# Reading PhnB Protein Through Changes in a Binder

The target is PhnB protein from Aliiruegeria.

Target sequence: MNPTVYVTFKDGECREAMAFYAELFGGEVVAMMTFAEGPMEMPPEKADWVMHSTVTIPGGALMGCDDMGQYEPMAGCSISLDAPDLEKGRAIFAALAAGGKVTMPFGETFFSPGFGTVRDRFGINWMVGVYEEMPAG

Starting binder sequence: SEKLKAEKYRVIIQPLKNNIKDDDDRKKIEEVVEEIIFNLGEKPESIVDLLKGKDGKLKVKAKDFPNETVYAIQLGDYGIKIIIEKLKQ

A model of the two together, with the target as the first chain:
């Protein structure tokens, strides 16, 4: 059994966010259906908003949609990423932090050579950590 | 002697508009979901036509992707989306 994240985006930002995650994480947007492609009549400003999208990333996938008028900010929840090394972890963290809010700066901790937490500009909470391979022995 | 290959699917059901509160409407949506599952592997447009034929009150659209199909269904003031994801073996 494997859980899948399904998130809601504010202000019609789902398309932009999914494309950003695809580029940032080296993935691909593999599904996208707009409200205009569905059966419901929509206000013109929301017709091109995303009813459903899937982005694949190394090791997983994210699903999401645009809010239908009852957006609730993500709270008490974060998506955890295992970055492959410090250089990539730092770059990923910086990209997520741009226009967002850093909640724990990326840096060394007792459990990781590089770890940080951030709420990105799309309202998604992330933990980015490097958990390098154990030294020989 | 040849192996049969079974495809596995994950079904995700999400509200599209309003929660369904009427027991009759809930039952109709359950029947729609069962019909889609029973016909997994058929072309999405054929399933859409089948659903419309069974209940002219349903408004149904589908969009197909290599590894998932999305059905968007409106029943009166309610709407749901059903994501059928093909799982790799």
């Amino acid at each position: 059994m494997n859980p899948t994240v399904y998130v809601t985006f504010k202000d019609g930002e789902c398309r932009e966010a999914m494309a950003f995650y695809a580029e940032l994480f080296g993935g691909e947007v593999v599904a996208m259906m707009t409200f205009a492609e569905g059966p419901m009549e929509m206000p013109p400003e929301k017709a091109d908003w995303v009813m459903h999208s899937t982005v694949t990333i190394p090791g997983g996938a994210l699903m999401g949609c645009d809010d239908m008028g009852q957006y609730e900010p993500m709270a008490g929840c974060s998506i955890s990423l295992d970055a492959p090394d410090l250089e990539k972890g730092r770059a990923i963290f910086a990209a997520l932090a741009a226009g967002g809010k850093v909640t724990m700066p990326f840096g060394e901790t007792f459990f990781s050579p590089g770890f940080g937490t951030v709420r990105d500009r799309f309202g998604i909470n992330w933990m980015v950590g490097v958990y390098e391979e154990m030294p020989a022995g | 002697s040849e192996k049969l290959k079974a495809e596995k699917y994950r079904v995700i059901i999400q509200p599209l508009k309003n929660n369904i509160k009427d027991d009759d409407d809930r039952k109709k949506i359950e029947e729609v979901v069962e019909e889609i599952i029973f016909n997994l592997g058929e072309k999405p447009e054929s399933i859409v036509d089948l659903l419309k034929g069974k209940d002219g009150k349903l408004k149904v659209k589908a969009k197909d992707f290599p590894n998932e199909t999305v059905y968007a269904i409106q029943l009166g003031d309610y709407g749901i989306k059903i994501i059928i994801e093909k799982l790799k073996q």

All structures and binding effects described here are computed by a model, not measured in a laboratory.

## Trial 1: E68A + K81V

Can two polar strand residues become small and greasy? In the starting design, the first parent, binder E68 on strand 3 hydrogen-bonds to target H52 and T54 and rests on A31. Binder K81 on strand 4 hydrogen-bonds to Y6 and to the backbone of M51.

Prediction: the pair is far inferior by the score, so the parent stays. The model no longer places either new side chain with confidence. Alanine cannot replace E68's hydrogen bonds, which is probably part of the loss, but the two changes are not separated.

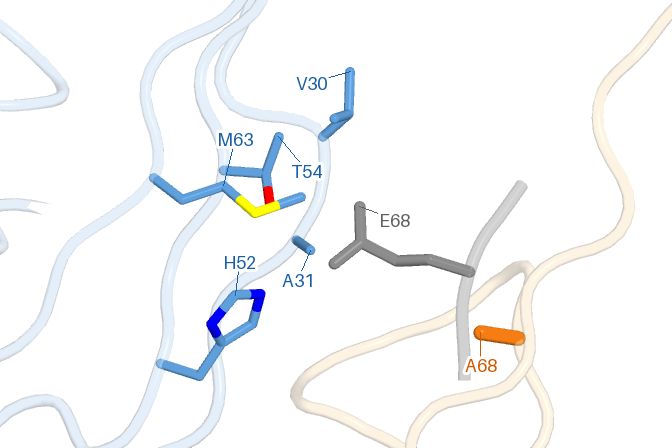
Close-up of E68A (new side chain orange, old one gray) laid onto the earlier design's pose, near target residues A31, H52 and T54 in blue. These views use one predicted model apiece and draw its polar contacts as dashes; the description keeps to bonds found in a majority of the models.

## Trial 2: K17I + I83V

What if a lysine on strand 1 turns greasy while an isoleucine on strand 4 gets slightly smaller? Binder K17 lies against target M40, and binder I83 against H52.

Prediction: this variant ranks better and becomes the new parent. Both new residues keep their old contacts, and the unchanged I12 now reaches target Y6. An uncharged side chain probably suits M40 better than lysine does, though the gain belongs to the pair.

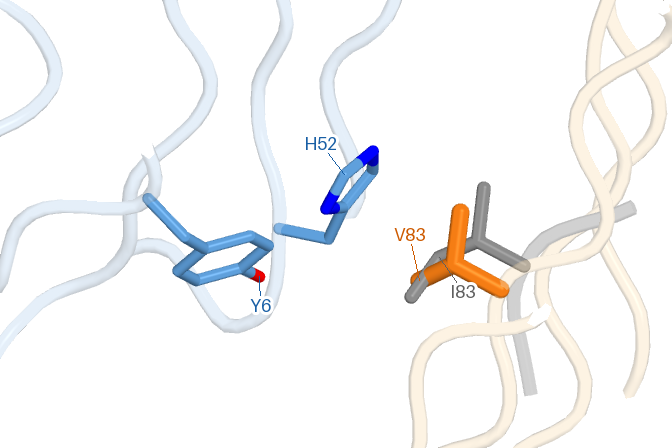
Close-up of I83V beside target residues Y6 and H52.

## Trial 3: Y78K + G79L

Strand 4 holds two neighbors with little to do: Y78 has no lasting target contact, and G79 only grazes target M40. What could a lysine and a leucine add?

Prediction: the new pair is expected to bind more tightly, and it replaces the parent. L79 now sits against target F35, P39 and M40, while K78 only brushes M40. Binder I17 also picks up M42 and M68. Leucine likely helps by giving this greasy patch a side chain to pack against, which glycine lacks.

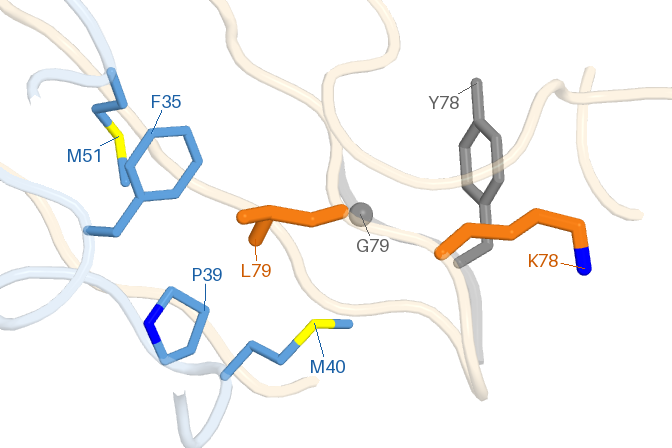
Close-up of Y78K and G79L near target residues F35, P39, M40 and M51.

## Trial 4: R10Q + V48D

Does the edge of strand 1 need its arginine? Binder R10 hydrogen-bonds to the backbone of target N2 and packs against T4. V48, on helix 3, has no lasting contact with the target.

Prediction: the complex is modelled as less stable, and the parent is kept. Q10 loses both of R10's contacts, and D48 gains none. The lost contacts are one possible cause; another is the new charge on the helix, which could disturb the binder itself.

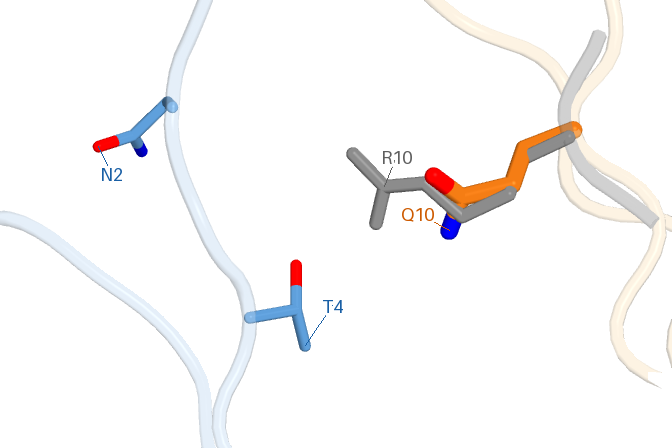
Close-up of R10Q near target residues N2 and T4.

## Trial 5: Q14M + I73P

How would the strands take a methionine and a proline? Binder Q14 on strand 1 lightly touches target Y6, T8 and C65. Binder I73 on strand 3 grazes P39.

Prediction: the variant ranks far worse, and the parent remains in place. Neither new residue is placed reliably. Proline has no backbone N–H to offer and often disrupts strands, so it is a plausible culprit, but Q14M is not cleared.

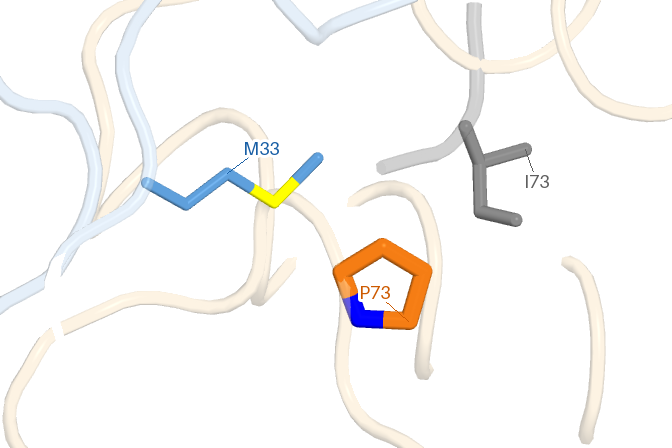
Close-up of I73P laid onto the earlier design's pose, with target residue M33.

## Trial 6: I12V + D77E

Here are two gentle swaps, each altering side-chain length by a single carbon. Binder I12 on strand 1 packs against target Y6, and D77, in a loop, skims M40. Can so little matter?

Prediction: it matters a great deal. The variant is predicted to bind much more weakly, and the parent is unchanged. The model loses confidence in how both residues meet the target. Valine offers Y6 less surface than isoleucine, but that alone hardly explains so large a drop.

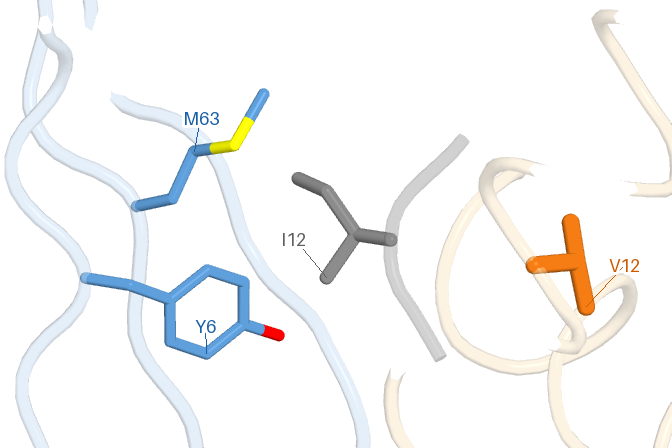
Close-up of I12V laid onto the earlier design's pose, near target residues Y6 and M63.

## Trial 7: L79W + E85Q

If leucine fills the patch at position 79, would a larger aromatic fill it better? L79 touches target F35, P39 and M40. E85, also on strand 4, packs against M63 and here loses its charge.

Prediction: the change is far inferior by the score, so L79 and E85 stay. W79 keeps F35 and M40 and gains M42 but loses P39, while Q85 still meets M63. Binder I17 also leaves M40 and M42. Tryptophan's bulk may be too much for this spot.

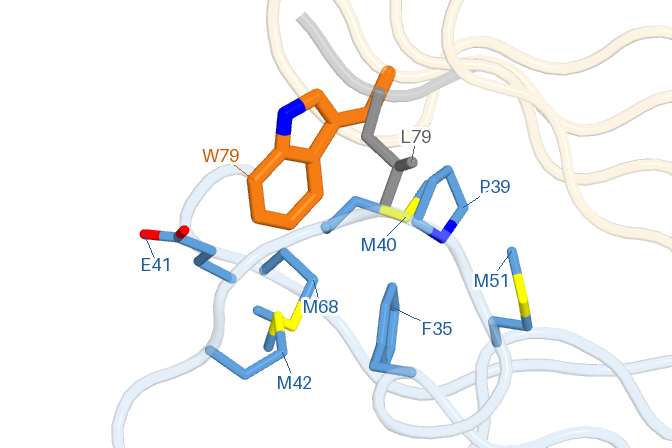
Close-up of L79W among target residues F35, P39, M40 and M42.

## Trial 8: V70L + I73Y

Is there spare room along strand 3? Binder V70 packs against target M33 and H52, and I73 grazes P39. Both are replaced by larger residues.

Prediction: the pair is expected to destabilize the complex strongly, and the parent holds. Neither new side chain has a dependable placement. Crowding is a reasonable guess, since both grow, but the trial cannot say which one is at fault.

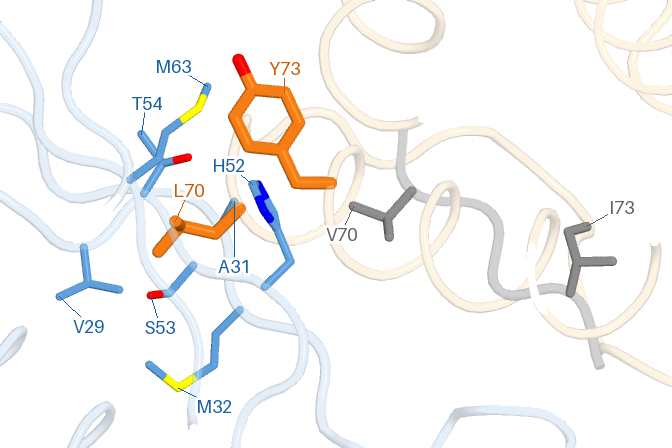
Close-up of V70L and I73Y laid onto the earlier design's pose, near target residues A31, M32 and H52.

## Trial 9: R10Q + G53K

R10Q returns with a different partner. R10 still bonds to the backbone of target N2 and packs against T4, while G53 sits on helix 3 without touching the target. Does the company matter?

Prediction: the variant ranks level with the parent, which is kept. Q10 again has no lasting contact, and K53 makes none. Losing R10's contacts therefore looks affordable here, which shifts some suspicion for trial 4 onto V48D.

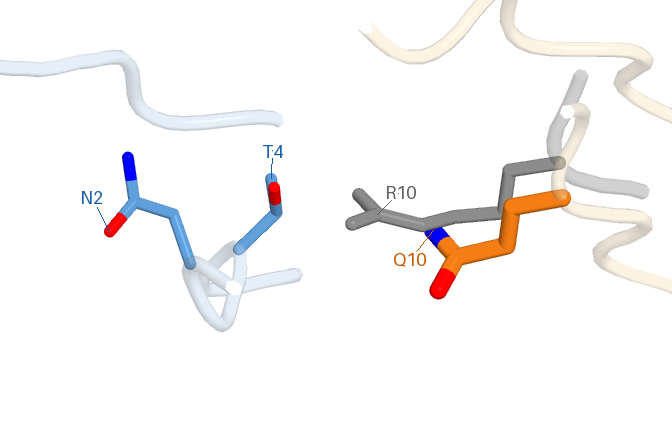
Close-up of R10Q beside target residues N2 and T4.

## Trial 10: A72Q + E85S

Would a longer, polar side chain find more to hold on strand 3? Binder A72 packs against target P39 and M51. E85, against M63, is shortened to serine.

Prediction: the variant ranks worse, and the parent stands. Q72 does find more: it adds M33, G38 and a hydrogen bond to the backbone of T34. S85 only grazes M63, and R10 loses its bond to N2. The extra contacts do not pay off, and the model does not show why.

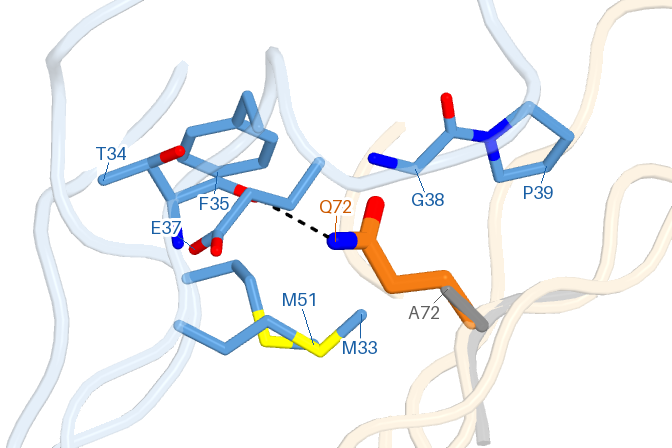
Close-up of A72Q near target residues M33, T34, G38, P39 and M51.

## Trial 11: L16F + F65I

What if an aromatic is added at one site and removed from another? Binder L16 on strand 1 packs against target F35 and M51. Binder F65 on strand 2 covers A31 and M32.

Prediction: this combination is much the weaker binder in the model, so both original residues remain. F16 has no lasting target contact, and I65 keeps A31 but loses M32. Phenylalanine's different size and shape may not fit where leucine did, and isoleucine covers less than F65.

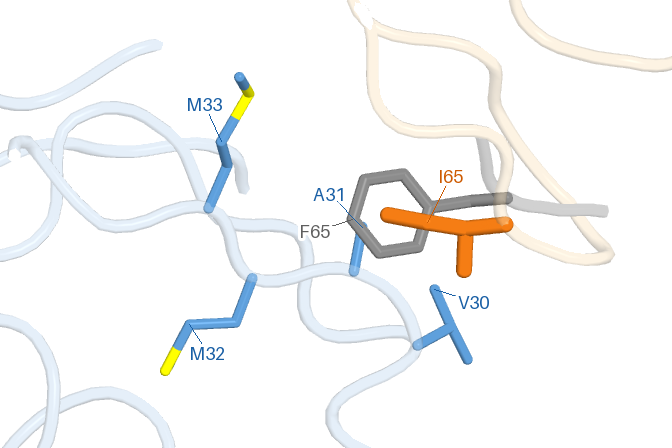
Close-up of F65I near target residues A31 and M32.

## Trial 12: L16K + E68L

Now a greasy residue becomes charged and a charged one becomes greasy. Binder L16 meets target F35 and M51; E68 bonds to H52 and T54 and packs against A31.

Prediction: the swap is far inferior by the score, and the parent is retained. Both new residues lack lasting contacts, and the whole binder shifts on the target. Lysine's charge suits F35 and M51 poorly, and leucine cannot hydrogen-bond to H52 or T54; either could contribute.

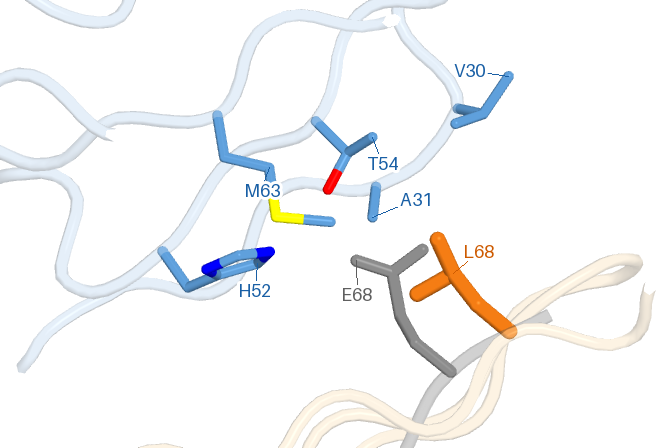
Close-up of E68L near target residues A31, H52 and T54.

## Trial 13: K59P + L79K

Can position 79 carry a charge? L79 packs against target F35, P39 and M40, while K59 on strand 2 barely reaches P39.

Prediction: the complex is computed to be far less stable, leaving the parent as it was. K79 keeps M40 and gains M42 but drops F35 and P39. P59 now packs against P39. A charged side chain is probably a poor match for this greasy patch, though the proline may also do harm.

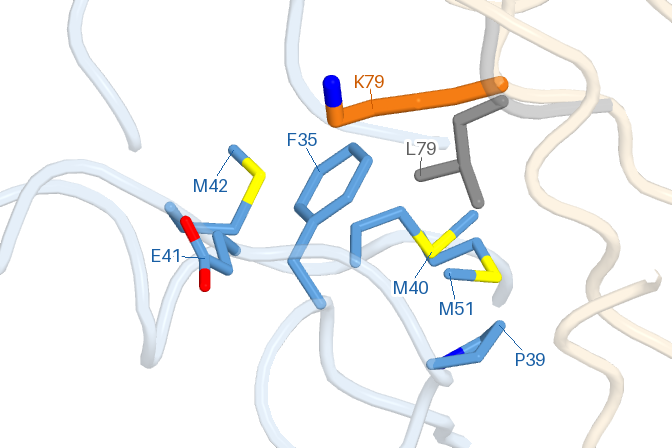
Close-up of L79K near target residues F35, P39, M40 and M42.

## Trial 14: P66D + K81A

How much does K81 contribute? It hydrogen-bonds to target Y6 and to the backbone of M51, and packs against H52. P66, in a loop, only skims V30.

Prediction: there is practically no difference in rank, so the parent is kept. A81 and D66 have no lasting contacts. Despite its hydrogen bonds, K81 seems dispensable in this pair, unless P66D offsets a loss.

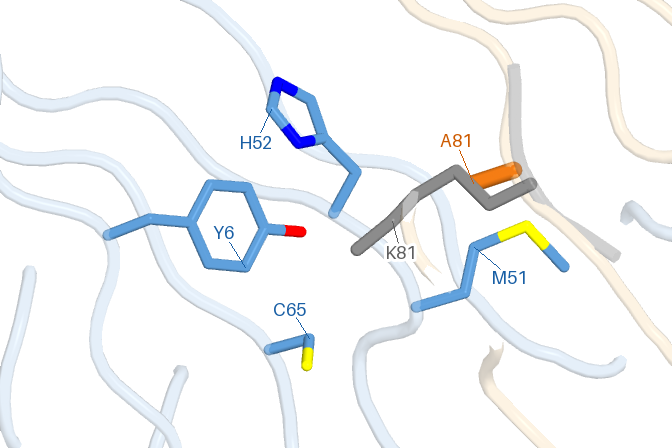
Close-up of K81A near target residues Y6, M51 and H52.

## Trial 15: E68M + L79I

Would a long, uncharged side chain serve at 68, and a differently branched one at 79? E68 holds target H52 and T54 and packs against A31; L79 covers F35, P39 and M40.

Prediction: the variant ranks far below the parent, which survives. M68 still packs against A31 and T54 but loses both hydrogen bonds. I79 keeps only M40. Either loss could weigh heavily.

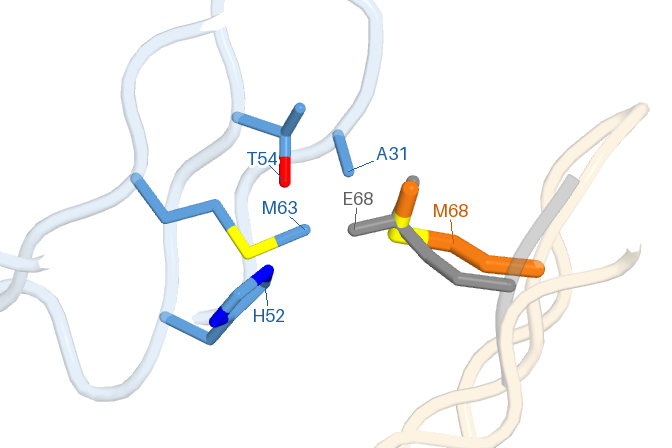
Close-up of E68M near target residues A31, H52 and T54.

## Trial 16: I73V + V83R

Can strand 4 take a large, charged residue near target H52, which V83 packs against? Alongside it, I73, which grazes P39, is trimmed to valine.

Prediction: the result is a near tie, and the parent is not replaced. V73 still grazes P39. R83 keeps H52 and adds M63, but elsewhere I17 loses M40 and R10 loses its bond to N2. Such gains and losses may cancel out.

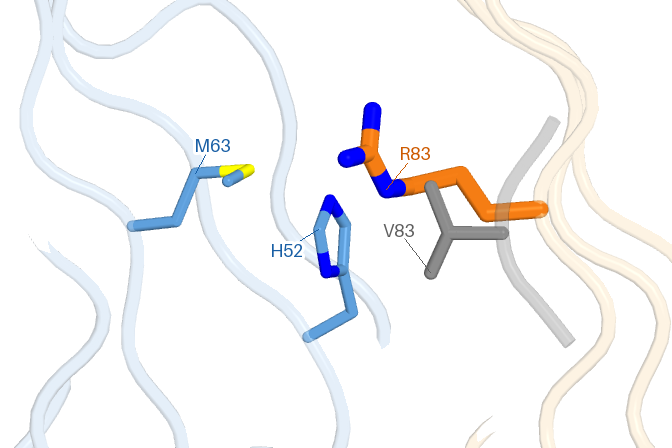
Close-up of V83R near target residues H52 and M63.

## The best design

The overall best is the variant from trial 3, carrying K17I, I83V, Y78K and G79L. It is predicted to bind far better than the starting design.

Final binder sequence: SEKLKAEKYRVIIQPLINNIKDDDDRKKIEEVVEEIIFNLGEKPESIVDLLKGKDGKLKVKAKDFPNETVYAIQLGDKLIKIVIEKLKQ

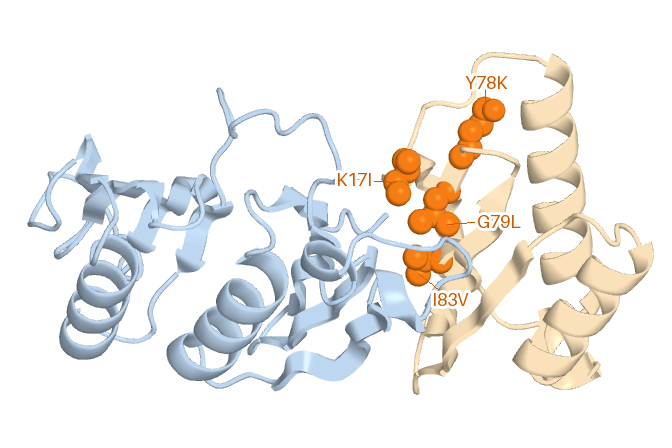
The whole final complex, with the target pale blue, the binder pale orange and the side chains that differ from the start as orange spheres.

## What this target wants from a binder

The predictions favor a greasy, well-fitted side chain facing target F35, P39 and M40. Leucine at 79 serves there, while tryptophan, lysine and isoleucine all lose P39 and rank far worse, each alongside another change. Uncharged residues also seem to suit position 17, near M40, and position 16, near F35 and M51, where neither phenylalanine nor lysine keeps its contacts.

Near target H52 and T54, the favored residue is one that can hydrogen-bond: E68. Alanine, leucine and methionine there all come with large losses, though never tested alone. Binder K63, which pairs its charge with target E37, and K61 beside it are untested but fit an acidic neighbor.

Positions 10, 81 and 83 look more forgiving: R10Q, K81A and V83R each appear in a variant that ties with the parent, though R10Q and a different change at 81, K81V, also appear in losing pairs. The predictions advise against proline or bulkier residues at 73, where valine is tolerated, and against assuming that more contacts mean tighter binding, as A72Q + E85S shows.